Client: How does a binder grip a site that mixes oily aromatic rings with polar groups, which need partners once water is displaced? My target is an AraC family transcriptional regulator from Fluviispira, possibly just one domain.

Target: MNVIEMKTPKFLVGIETRTQNSLEIKGEGKIPALWNQFFNFFKIDKKISSDIYAIYSNYESDENGQYDYFIGYEIANPDKYLNGDSYVVKQIEVGTYSVISPINKISENVAYSTWQKIWRMNAKQLGGERLFHTDFEVYTNDKKNGQQSLVNIYLSLKK

Starting nanobody: QVQLVQSGGGLVQAGGSLRLSCAASVRISGAFILGWYRQAPGKQRELVADILGDGTTNYADSGKGRFTISRDNAKNTVYLQMNRLKPEDTAVYYCHAGGIGLSPLDAWGQGTQVTVSS

Predicted complex (target, then binder):
Amino acid sequence: MNVIEMKTPKFLVGIETRTQNSLEIKGEGKIPALWNQFFNFFKIDKKISSDIYAIYSNYESDENGQYDYFIGYEIANPDKYLNGDSYVVKQIEVGTYSVISPINKISENVAYSTWQKIWRMNAKQLGGERLFHTDFEVYTNDKKNGQQSLVNIYLSLKK
Amino acid sequence: QVQLVQSGGGLVQAGGSLRLSCAASVRISGAFILGWYRQAPGKQRELVADILGDGTTNYADSGKGRFTISRDNAKNTVYLQMNRLKPEDTAVYYCHAGGIGLSPLDAWGQGTQVTVSS
């Protein structure tokens, strides 16, 4: 676990749905369909990197309520996409974030298992109290040093 | 529920090639990370290769340059092409389908033996 300060906002373009953890955990959720839509139909020309961002926002309450789930890429100029019919523009705000990295495991979905770990952590273990504003996952396919596909999870914290 | 059925494998001489296949009971397009793992006797199961819905691949060092993972979404199938096989590649090979994000999917194939003789 590592606490960082996000000093400049990030702007992203992607696709979005609204869901809740109780549906996702029992396999009746919307996240798998959104990933399928993303890989099959989502295309943009100018992205900052090939990293894929999944963003949790508009929390109804905490991890037990509804939220918006977004999948997309970081971009430099969001104005080009503000009037798009099929695309959503998102912002990751400046602020304090806890960065949770998974331990590589042979048999598990690393994002899912990492969230299960997060849900059992208290504020001391996280490095602060969760804000439930904008949380996100960064999927990096950089294979430097033979690393597997990695996901890091960023949790917004209260100051 | 996702069921994964493997085929291929068997006995091959060092330097030879094998192609492993794994067919899914349901559509396996972009919702899954598909991978191949192996387990030699007395060792922990280890990643060999995985592939994302967009075709992005990742390879463990042990098979890098010799092994190629691919997927055919029309046939709901993932493949591992293994070339220049070595005796140390001898193991049970497992295909795996994992969910992305908060999906609980974690499905394994039945395993297939690969034996590389010197």
């Amino acid at each position: 676990m590592n606490v960082i300060e996000m000093k400049t906002p990030k702007f992203l373009v992607g696709i979005e749905t609204r869901t809740q953890n109780s549906l996702e955990i029992k396999g009746e959720g919307k996240i798998p369909a959104l990933w399928n839509q993303f890989f099959n139909f989502f295309k943009i020309d100018k992205k900052i990197s090939s990293d894929i961002y999944a963003i949790y926002s508009n929390y109804e309450s905490d991890e037990n309520g509804q939220y918006d789930y977004f999948i997309g890429y970081e971009i430099a100029n969001p104005d080009k996409y503000l009037n798009g019919d099929s695309y959503v523009v998102k912002q990751i705000e400046v602020g304090t974030y806890s960065v949770i990295s998974p331990i590589n495991k042979i048999s598990e979905n690393v994002a899912y298992s990492t969230w299960q770990k997060i849900w059992r952590m208290n504020a001391k273990q996280l490095g602060g109290e969760r804000l439930f504003h904008t949380d996100f996952e960064v999927y990096t396919n950089d294979k430097k040093n033979g690393q597997q596909s990695l996901v890091n999870i960023y949790l917004s914290l209260k100051k | 529920q996702v069921q994964l059925v493997q085929s291929g494998g068997g006995l091959v001489q060092a330097g030879g090639s094998l192609r492993l296949s794994c067919a899914a009971s349901v559509r396996i397009s972009g919702a899954f990370i598909l991978g191949w793992y192996r387990q030699a006797p007395g060792k922990q199961r280890e990643l060999v290769a995985d592939i994302l819905g967009d075709g992005t691949t990742n390879y463990a060092d042990s098979g890098k340059g010799r092994f190629t993972i691919s997927r055919d979404n029309a046939k709901n199938t993932v493949y591992l092409q293994m070339n220049r096989l070595k005796p140390e590649d001898t193991a049970v090979y497992y295909c795996h389908a994992g969910g992305i994000g908060l999906s609980p999917l974690d499905a394994w194939g039945q395993g297939t033996q690969v034996t590389v003789s010197s």

Consultant: In general, by fitting nonpolar surfaces together while satisfying hydrogen bonds. All structures and effects here are predicted; none is measured. Numbering is sequential along each chain, with no antibody scheme. Each candidate is compared with its parent, the best design so far.

Client: Classify the effect of S29M with G53E on affinity: enhancing, neutral or detrimental?

Consultant: Predicted to be detrimental, so the parent stays. Binder Ser29 and Gly53 only graze target Asn36 and Phe39, respectively. The candidate cannot be placed reliably on the target, so contacts cannot show which mutation is responsible.

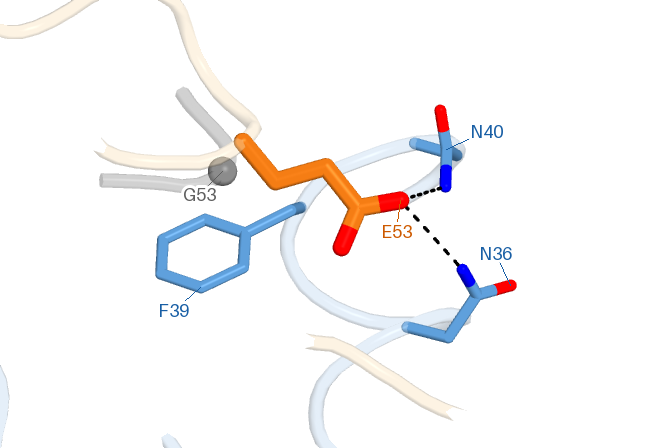
G53E near target Asn36, Phe39 and Asn40, with the old residue gray, the new orange and the target's blue. Here and below, any dashes link polar atoms that lie close in one sampled model; a bond that most other predictions lack is treated as absent in the text.

Client: Is A31S with D54N expected to keep, gain or lose binding?

Consultant: It is expected to gain, and becomes the parent. Binder Ser31 rests on target Pro32 as alanine does, but adds a hydrogen bond to its backbone. Binder Asn54 keeps aspartate's contact with target Phe39 without the charge. Either the new bond or a neutral group beside that ring could help.

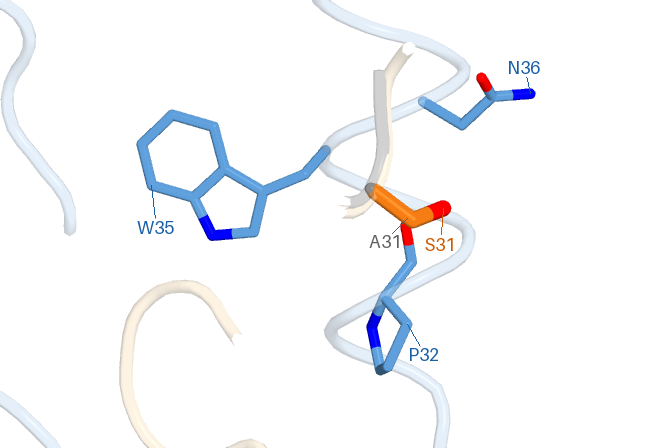
A31S beside target Pro32, Trp35 and Asn36.

Client: Might S31I with G53Y bind more poorly?

Consultant: Yes, poorer binding is expected. Binder Ile31 gives up serine's bond and packing with target Pro32, while Tyr53 reaches target Phe39 and Ile52. The nanobody shifts, gaining some contacts but losing those from its Gly30 to target Asn36 and its Asn54 to target Phe39. The added bulk may unseat it.

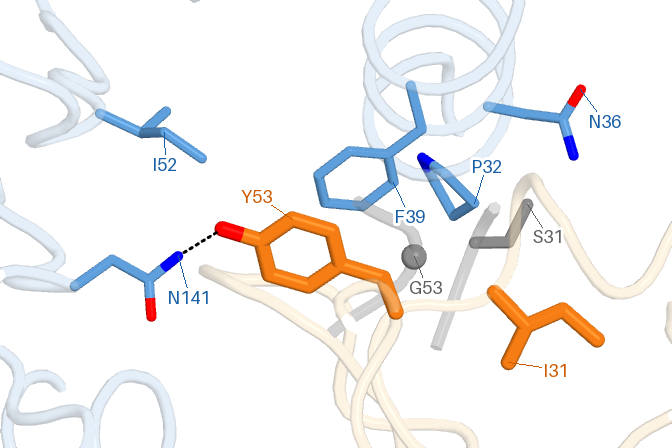
G53Y and S31I with target Pro32, Asn36, Phe39 and Ile52.

Client: Can I order L102F without worrying about losing binding?

Consultant: No, predicted binding drops. Binder Leu102, in CDR3, nestles among target Tyr56, Tyr112, Trp115 and Trp119. Phenylalanine loses Tyr56 and picks up target Asn21, Glu24, Ile25 and Ile31. Despite that wider reach, a rigid ring may fit this aromatic pocket less well.

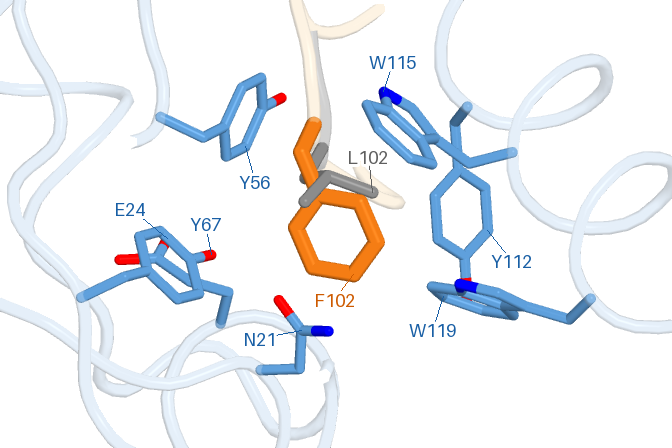
L102F among target Tyr56, Tyr112, Trp115 and Trp119.

Client: Is L52F enhancing, neutral or detrimental?

Consultant: Neutral in the predictions, so leucine stays. Binder Leu52 brushes target Phe39, whereas phenylalanine lies against both Phe39 and Tyr139. The contacts do not explain why that brings no benefit.

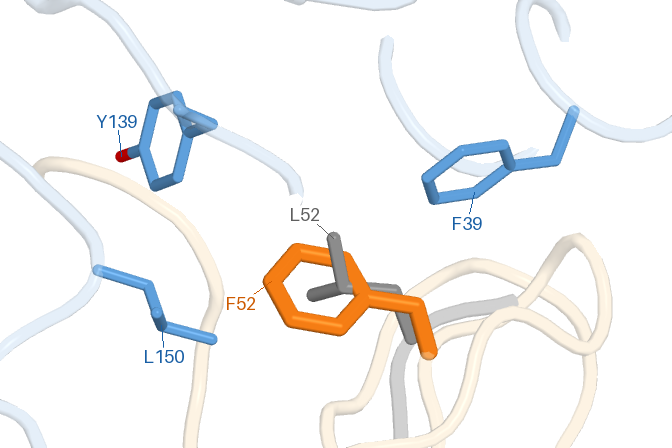
L52F with target Phe39, Tyr139 and Leu150.

Client: Would I100L keep, gain or lose binding?

Consultant: It is expected to keep it, and the parent is unchanged. Both side chains meet target Trp35, Phe39 and Tyr139, suggesting that these equally sized hydrophobes serve alike. Binder Ser31 loses its bond to target Pro32 at no evident net cost.

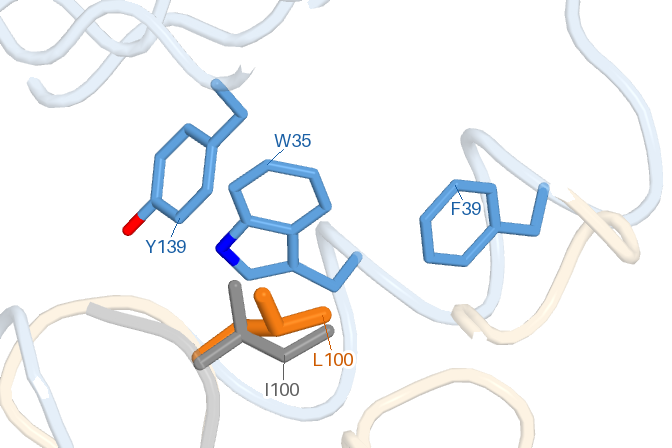
I100L against target Trp35, Phe39 and Tyr139.

Client: Might I100V bind more poorly?

Consultant: Yes, far poorer binding is expected. Valine retains target Trp35 and Tyr139 but falls short of Phe39. Binder Ser31's bond also disappears, but it does so with leucine too, making the shorter side chain the likelier cause.

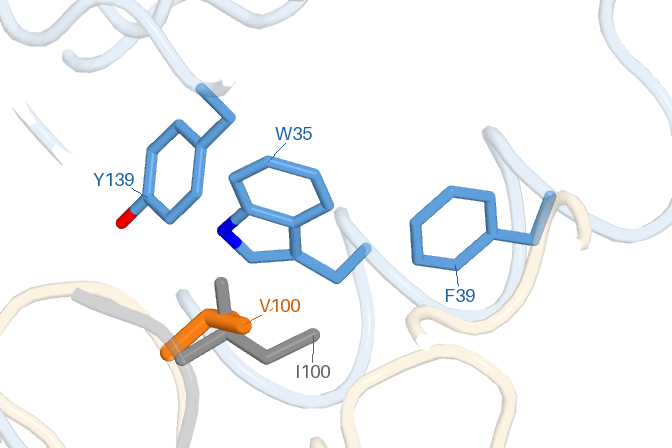
I100V with target Trp35, Phe39 and Tyr139.

Client: Can I order N58I with I100Y without losing binding?

Consultant: Yes, predicted binding improves, and this becomes the parent. Binder position 58 trades a glancing contact with target Gln148 for nonpolar packing against Leu150. Binder Tyr100 meets target Trp35, Phe39 and Tyr139 as isoleucine does, now with a ring among rings. Either mutation could supply the gain, which comes despite binder Lys64 approaching the like-charged target Lys143.

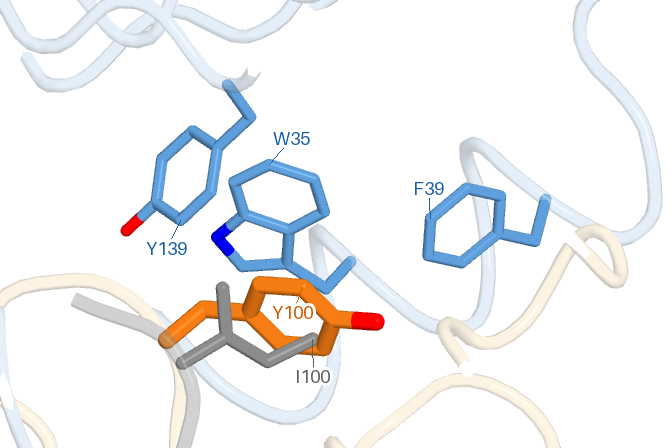
I100Y against target Trp35, Phe39 and Tyr139.

Client: How would you classify S31G with Y100G?

Consultant: Strongly detrimental to predicted affinity. Binder position 31 loses its hold on target Pro32, and position 100 its packing against target Trp35, Phe39 and Tyr139. Both glycines merely skim the surface. The valine result suggests that losing bulk at 100 matters, though neither mutation is isolated here.

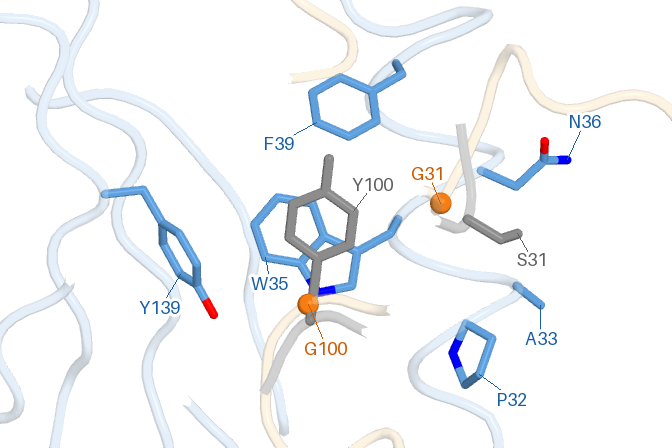
Y100G and S31G with target Pro32, Trp35, Phe39 and Tyr139.

Client: Should S29P with N54Y keep, gain or lose binding?

Consultant: It is expected to lose binding. In this parent, binder Ser29 hydrogen-bonds to target Asn36, and proline forfeits that. Binder Tyr54 leaves target Phe39 and hardly reaches Asn36 and Asn40. Backbone bonds from binder Ser103 and Leu105 to target Asn109 also vanish, and new bonds elsewhere apparently fail to compensate.

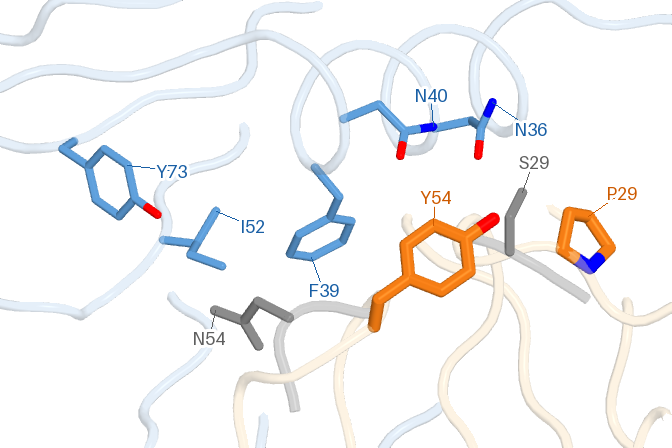
N54Y and S29P near target Asn36, Phe39 and Asn40.

Client: Might D106S weaken binding?

Consultant: No, it is predicted to bind better, and becomes the parent. Binder Asp106 sits at the fringe of target Glu108 and Asn109; serine just brushes Asn109. Removing a negative charge near glutamate plausibly eases repulsion. Binder Leu105 also gains contact with target Pro32, and the two lysines separate.

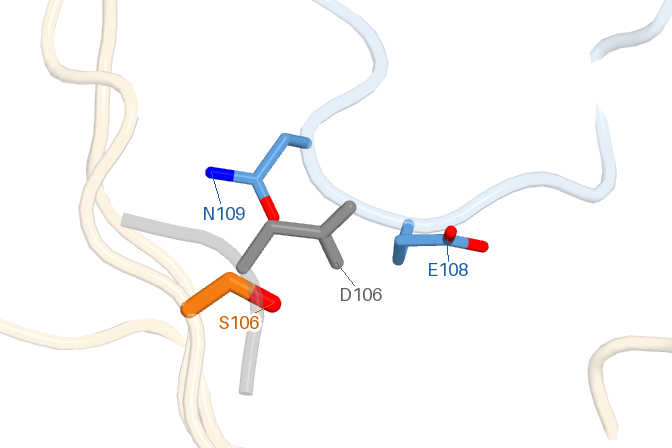
D106S near target Glu108 and Asn109.

Client: Can I order S29D without risking binding?

Consultant: Yes, computed binding holds steady, though the parent stays. Aspartate sits more closely against target Asn36 than serine does, while binder Ser31 loses its bond to target Pro32. These changes may be minor or may cancel.

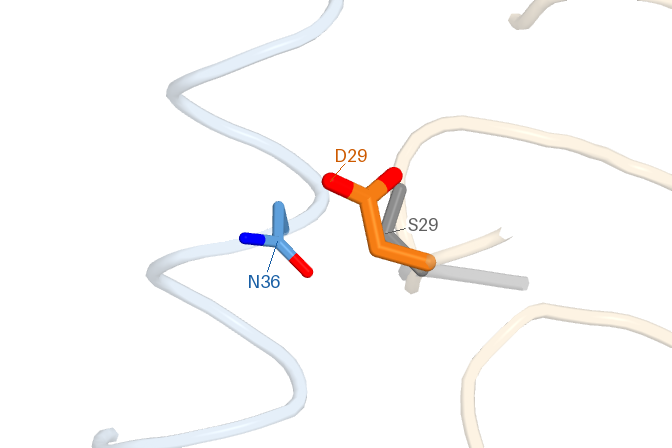
S29D beside target Asn36.

Client: Is S29D with G99L enhancing, neutral or detrimental?

Consultant: Detrimental, by prediction. Binder Asp29 again meets target Asn36 and is neutral alone, which implicates G99L. Binder Gly99 lies lightly by target Asn109, whereas leucine presses on target Pro32. Binder Ser31 loses its bond to that proline and Ser103 its packing there, suggesting crowding.

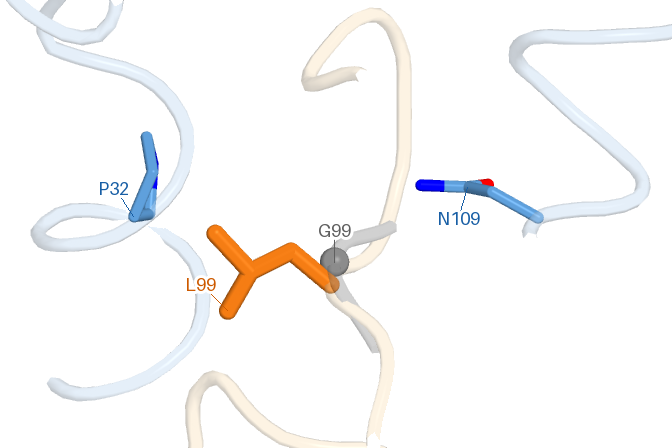
G99L with target Pro32 and Asn109.

Client: Is Y59R likely to keep, gain or lose binding?

Consultant: It is predicted to keep it, and is not carried forward. Binder Tyr59 has no lasting contact, and arginine scarcely reaches target Gln148, so the position seems peripheral.

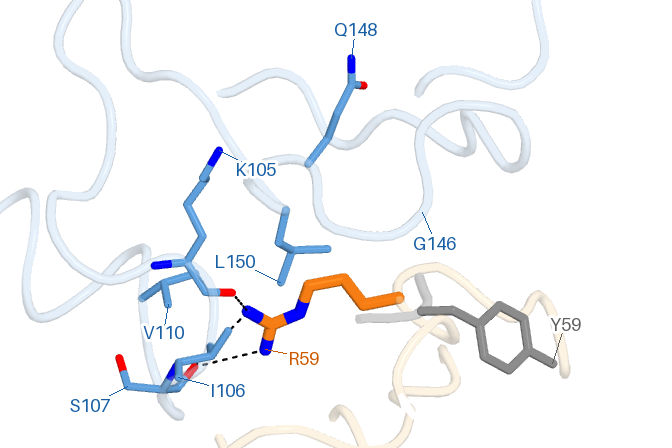
Y59R with target Ile106, Gln148 and Leu150.

Client: Might G30I with L102D bind more poorly?

Consultant: Yes, poorer binding is expected. Binder Ile30 swaps glycine's backbone bond to target Asn36 for contact with Phe39. Binder Asp102 keeps leucine's target neighbors Tyr56, Trp115 and Trp119, adding hydrogen bonds to Tyr56 and Tyr67. Burying a charge may cost more than those bonds repay, but either mutation could be responsible.

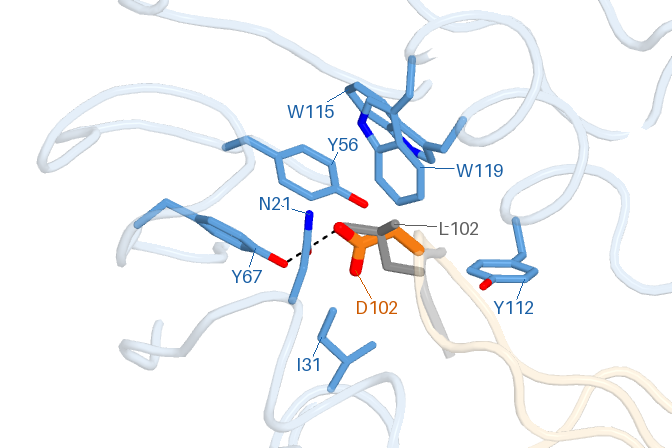
L102D among target Tyr56, Tyr67, Trp115 and Trp119.

Client: Which design is best overall?

Consultant: The one carrying A31S, D54N, N58I, I100Y and D106S. It is predicted to bind far better than the start, with a confidently modelled interface.

Final design: QVQLVQSGGGLVQAGGSLRLSCAASVRISGSFILGWYRQAPGKQRELVADILGNGTTIYADSGKGRFTISRDNAKNTVYLQMNRLKPEDTAVYYCHAGGYGLSPLSAWGQGTQVTVSS

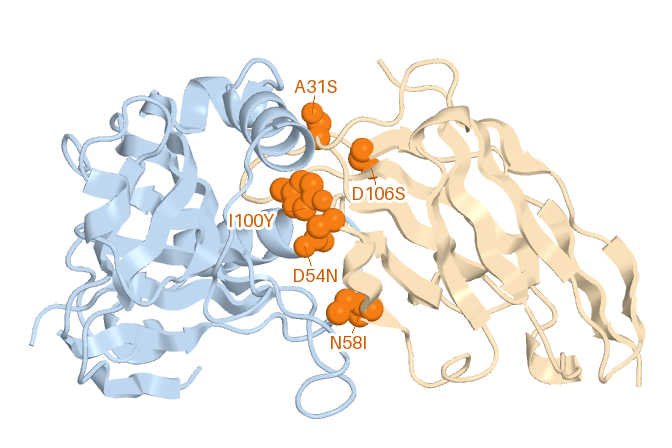
The final complex, with the target pale blue, the binder pale orange and the mutated side chains as orange spheres.

Client: So what does this target want from a binder?

Consultant: The predictions favor a CDR3 that fills the aromatic patches. Binder position 100 needs a large hydrophobic or aromatic side chain spanning target Trp35, Phe39 and Tyr139, and leucine suits position 102 against target Tyr56, Trp115 and Trp119.

Around that core, they favor small Ser31 by target Pro32, neutral Asn54 on target Phe39 and nonpolar Ile58 on target Leu150, though each arrives alongside another mutation. Uncharged serine at binder position 106, replacing an acid near target Glu108, helps on its own.

In the binder, they argue against shrinking position 100, putting phenylalanine at 102 or crowding 99 with leucine. Paired mutations also caution, less firmly, against a charge at 102 and against replacing Gly30 or Gly53. Extra contacts alone do not ensure better predicted binding.